Q: The target is a HIT domain-containing protein: MVYVENHGPSGCIFCEASASRQDEKALILYRSRSVFIQMNLYPYNPGHVMIAPYRHLDELQKLSADEQLDLIQEATRSMTILRELMNVDGFNLGMNQGKVAGAGVEHHLHLHVVPRWNGDTNFMPVIAETKVLPEALSATYRKLVSAFTTTL

The starting minibinder is: GNYKLTSEEELEELAKKFSKKELRKIKAVLKRKLEQYEYNGIISDYDEYQYQEYKSFYKILERYLQ

A: All structures and binding effects discussed here are predicted rather than measured.

Q: In the first round, is I26R+Y39E an upgrade over the starting binder?

A: No, it's a predicted downgrade, so the start remains the parent, the design being built on. Both changes add charge to binder helix 2, but neither design has a reliable placement on the target, so contacts can't explain the result.

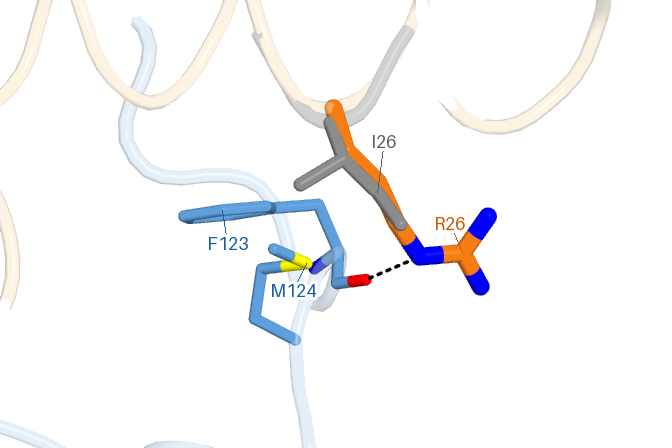
I26R near target F123 and M124, with the old binder overlaid on the new pose (old side chain gray, new orange, target residues blue). Only one of the repeated predictions is pictured each time, with dashes for its possible hydrogen bonds; only those that persist from model to model count as bonds in the text.

Q: Is the interaction likely to be reinforced by L14K+Y49R?

A: No, it's predicted to stay about as it is, and the parent stands. In the variant, binder K14 lies against target F123, while R49 finds no lasting partner.

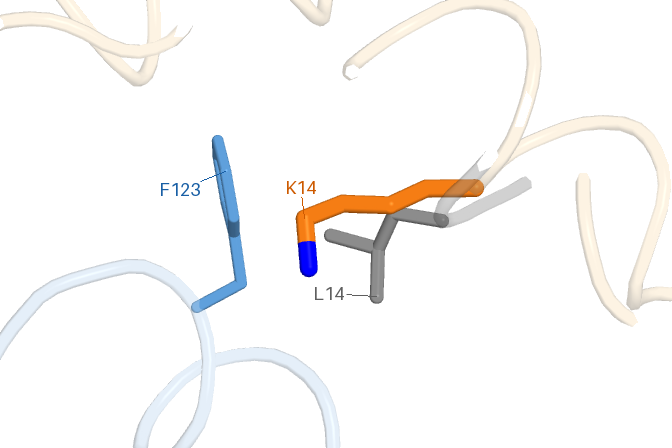
L14K beside target F123.

Q: After G41L+Y54T, how well does it bind?

A: Less well, by prediction, so both are dropped. A flexible loop glycine gains bulk and helix 3 loses a ring, but with neither pose settled, the cause is unclear.

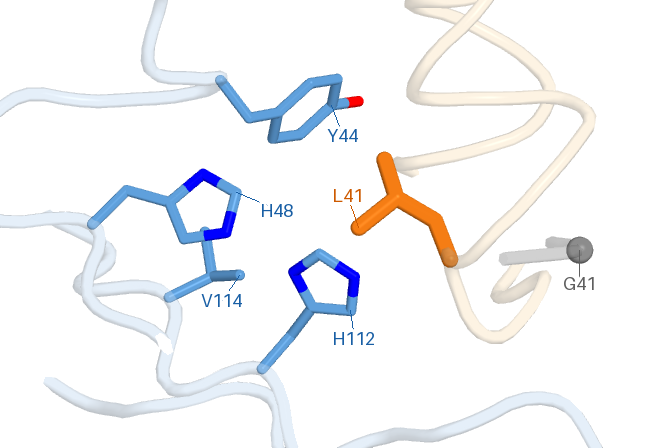
G41L near target Y44, H48, H112 and V114, with the old binder overlaid on the new pose.

Q: Would you expect E53N to destabilize the complex?

A: No, predicted stability stays about the same, and the change isn't kept. Removing this charge from helix 3 leaves the binder's placement uncertain.

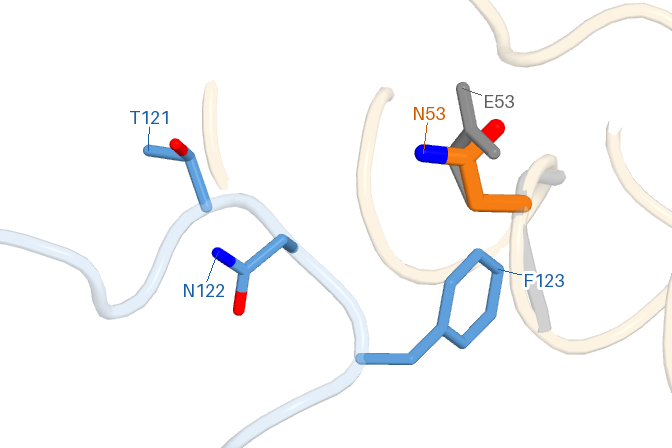
E53N near target T121, N122 and F123.

Q: Claim: the Q36R variant and the parent bind about equally. True or false?

A: False; it's predicted to bind better and becomes the parent. A defined pose emerges, with the helix 2 arginine lying against target Y42, P43 and Y44 and hydrogen-bonding to the P43 backbone. Its length and flat, charged tip plausibly suit this aromatic loop.

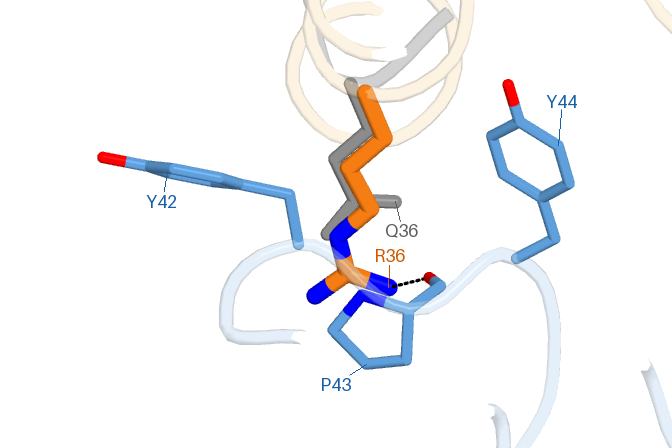
Q36R with target Y42, P43 and Y44.

Q: Would one anticipate weaker binding from F18Y+K33R?

A: No, better binding is expected, and both carry forward. In a binder loop, Y18 keeps phenylalanine's contact with target I127. R33 retains lysine's contact with target V126 and salt bridge to E129, and also reaches P125. That broader packing may help, though neither change is isolated.

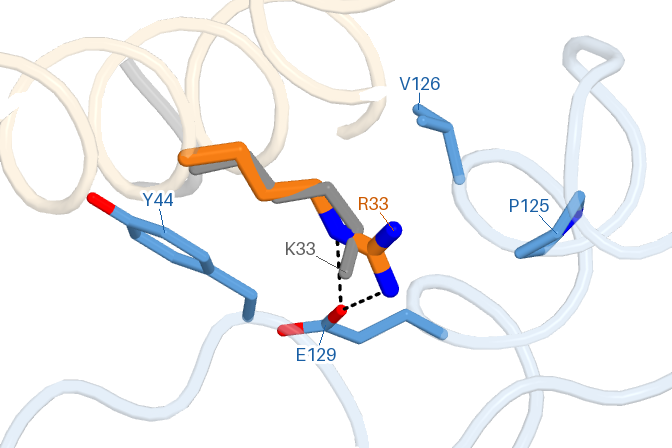
K33R with target Y44, P125, V126 and E129.

Q: Is R36M+Y46E an upgrade over the parent?

A: No, it's a large predicted downgrade. M36 still touches target Y42 and Y44 but cannot donate the hydrogen bond to P43. On helix 3, Y46 nestles against target R116, D120 and T121 and hydrogen-bonds to D120, whereas glutamate only grazes N92 and R116. Either loss could matter.

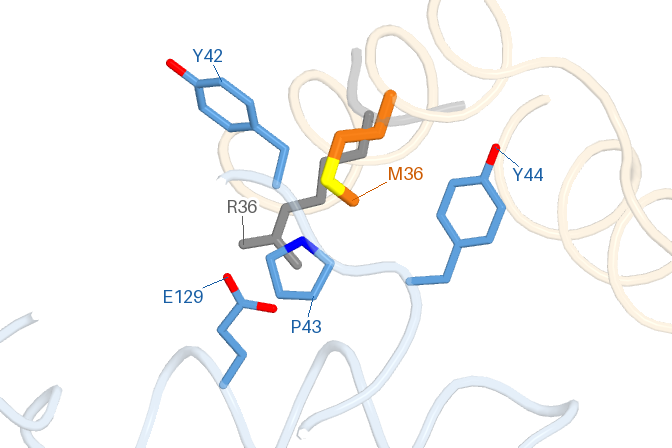
R36M with target Y42, P43, Y44 and E129.

Q: Is L11M+E53N likely to reinforce the interaction?

A: Yes, it's reinforced in the prediction, giving a new parent. Both positions, on helices 1 and 3, touch target F123 before and after. The gains lie elsewhere: binder T6 meets F123, L14 meets target I127, and Y49 bonds to the target's N122 backbone, although R33 leaves target V126. The pair may help the binder settle around F123.

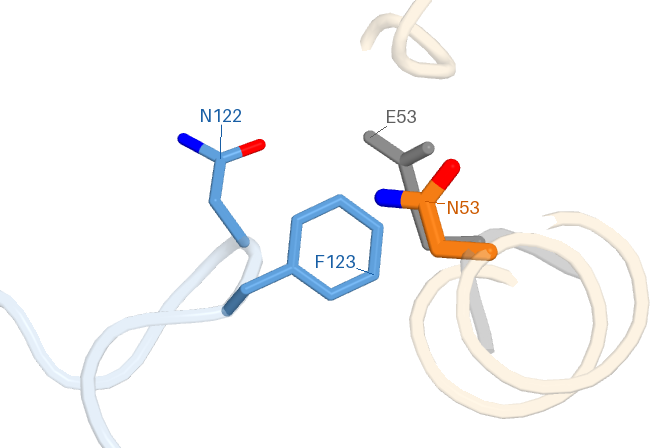
E53N beside target N122 and F123.

Q: How well does it bind after M11I+V29T?

A: Less well than the parent, the prediction says. I11 still touches target F123, and T29, on helix 2, keeps valine's contacts with target V126 and E129 while adding a hydrogen bond to T130. Among other shifts, binder L14 loses target I127. Branched isoleucine may fit less comfortably than flexible methionine.

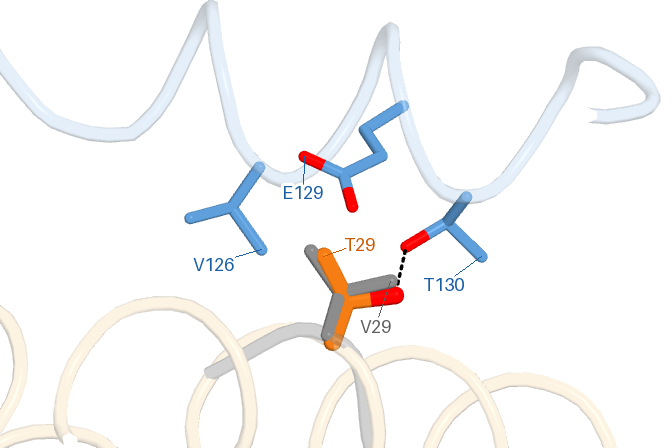
V29T with target V126, E129 and T130.

Q: Would you expect V29T+I60F to destabilize the complex?

A: No, it's predicted to be stabilized, and both join the parent. T29 again offers its hydroxyl to target T130, while position 60, on helix 3, has no persistent target contact with either side chain. The same bond forms in the previous round, so it alone doesn't decide the outcome.

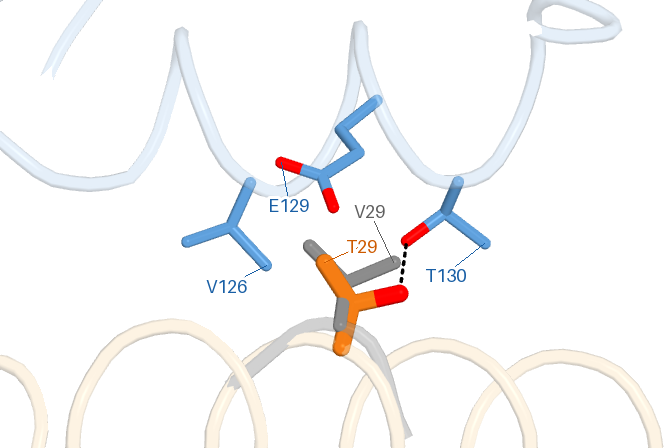
V29T beside target V126, E129 and T130.

Q: True or false: Y49H+F57W binds about as well as the parent?

A: False; predicted binding is far worse, with no dependable pose. In the parent's helix 3, Y49 touches target T121 and hydrogen-bonds to N122, while F57 rests on target F123. Histidine may be too short, or tryptophan too bulky.

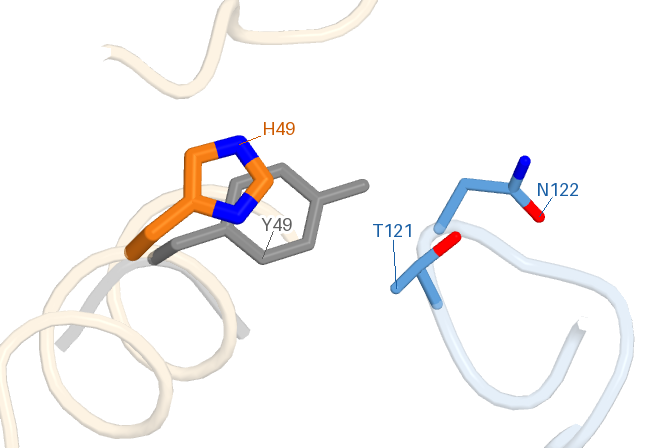
Y49H near target T121 and N122.

Q: Would one anticipate that Y37W binds less well?

A: Yes, much weaker binding is predicted. Both rings touch target Y44 from helix 2, but binder T6, R32 and R33 lose their respective links to target N122, E129 and P125. Accommodating the larger ring may shift the binder.

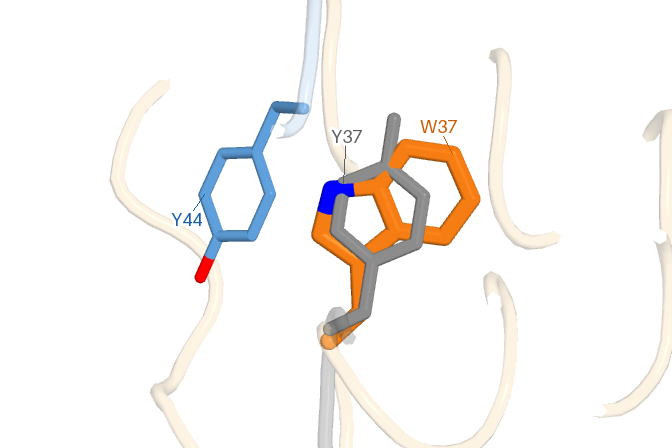
Y37W beside target Y44.

Q: Is I26R alone an upgrade?

A: No, it's a steep predicted downgrade. The parent's isoleucine, on helix 2, sits against target T130, while the variant has no reliable placement. A long, charged side chain seems ill suited to packing against this target helix here.

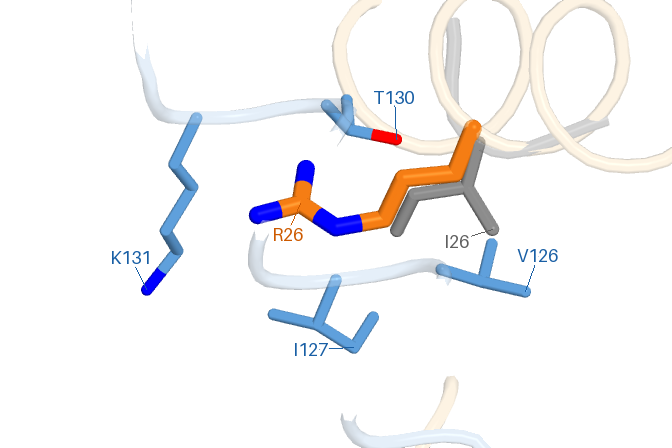
I26R near target V126, I127, T130 and K131, with the variant overlaid on the parent's pose.

Q: Is the interaction likely to be reinforced by Y37F+Y46E?

A: No, it's badly undermined in the prediction. F37 keeps target Y44, and E46 touches target R116 and T121 but loses tyrosine's packing and backbone bond with D120. Binder D47 gains a salt bridge to R116, while Y3, T6 and M11 lose contacts. Acidic D120 may repel glutamate, but Y46E is never tried alone.

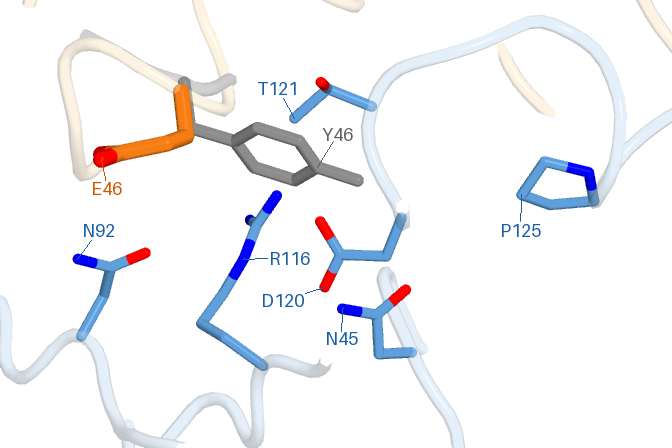
Y46E with target N92, R116, D120 and T121.

Q: After R36H, how well does it bind?

A: Less well, as modeled. Histidine keeps the contacts with target Y42 and Y44 and the P43 backbone bond, but lacks the salt bridge that R36 makes to target E129 in this parent. Arginine's charge and reach therefore seem to count.

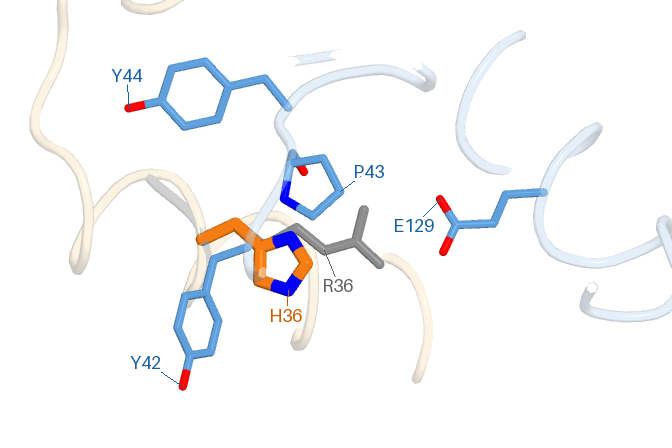
R36H with target Y42, P43, Y44 and E129.

Q: Would you expect Y54L to destabilize the complex?

A: Yes, strong destabilization is predicted. Like tyrosine, leucine touches target F123 and V126 from helix 3. However, binder T6 loses its bond to target N122, R32 loses its salt bridge, and R33 trades target P125 for packing on V126 and E129. The broad ring may hold the surfaces in register.

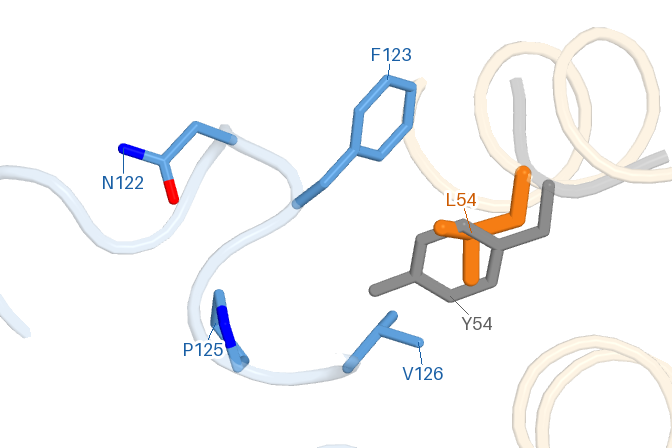
Y54L with target N122, F123, P125 and V126.

Q: Claim: Y37M and the parent bind about equally. True or false?

A: False; computed binding is far worse. Methionine still touches target Y44, but binder R36 loses its packing there, Y46 its packing on target D120, and R32 its salt bridge. Since tryptophan also fares poorly, tyrosine's particular shape seems to matter beyond simply reaching Y44.

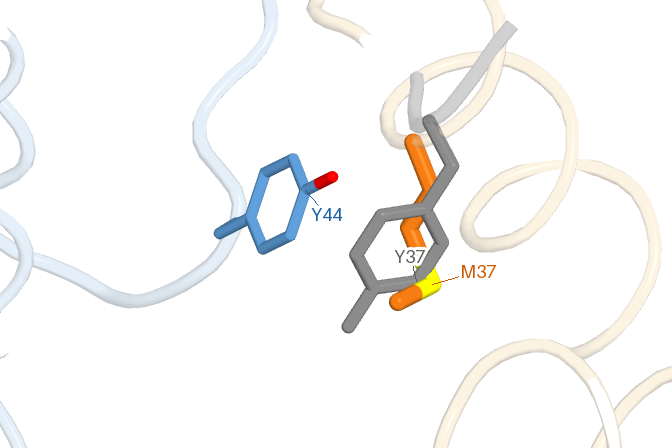
Y37M beside target Y44.

Q: Which design comes out best?

A: The parent from round ten, carrying L11M+F18Y+V29T+K33R+Q36R+E53N+I60F. It has a confidently modeled interface and is predicted to bind far better than the start.

Its sequence is: GNYKLTSEEEMEELAKKYSKKELRKIKATLKRRLERYEYNGIISDYDEYQYQNYKSFYKFLERYLQ

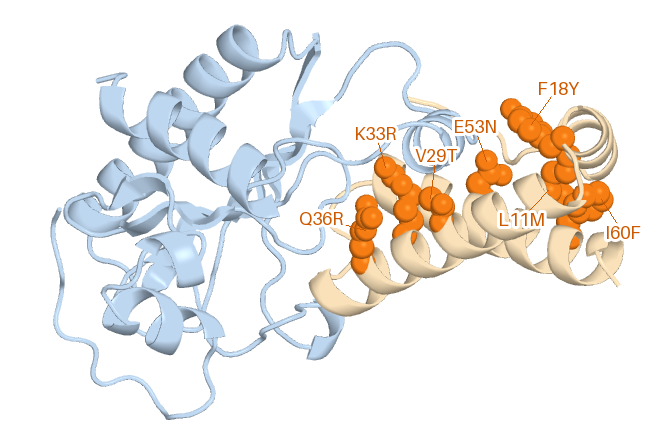
The whole final complex, target pale blue and binder pale orange, with side chains that differ from the start as orange spheres.

Q: What does this target want from a binder?

A: At the target's Y42–Y44 loop, the predictions favor binder R36, which combines packing, a backbone hydrogen bond and a salt bridge to target E129, with a tyrosine beside it at 37. Binder N40 and I43 extend this patch to target H112, though neither is varied.

Along target D120–F123, they favor side chains that both pack and hydrogen-bond, namely binder Y46, Y49 and the unvaried Q50, while the largely nonpolar M11, L14, Y54 and F57 surround target F123. Against the target's P125–K131 helix, they favor hydrophobic binder I26, with small, polar T29 and positive R32 and R33 nearby. The evidence is firmest at binder positions 26, 36, 37 and 54, where single changes alter the outcome.

The predictions argue against arginine at 26, histidine at 36, tryptophan or methionine at 37, leucine at 54 and, from paired changes only, glutamate at 46. A replacement that keeps its local contact can still disturb distant ones, so they favor side chains that preserve the fit of the whole interface.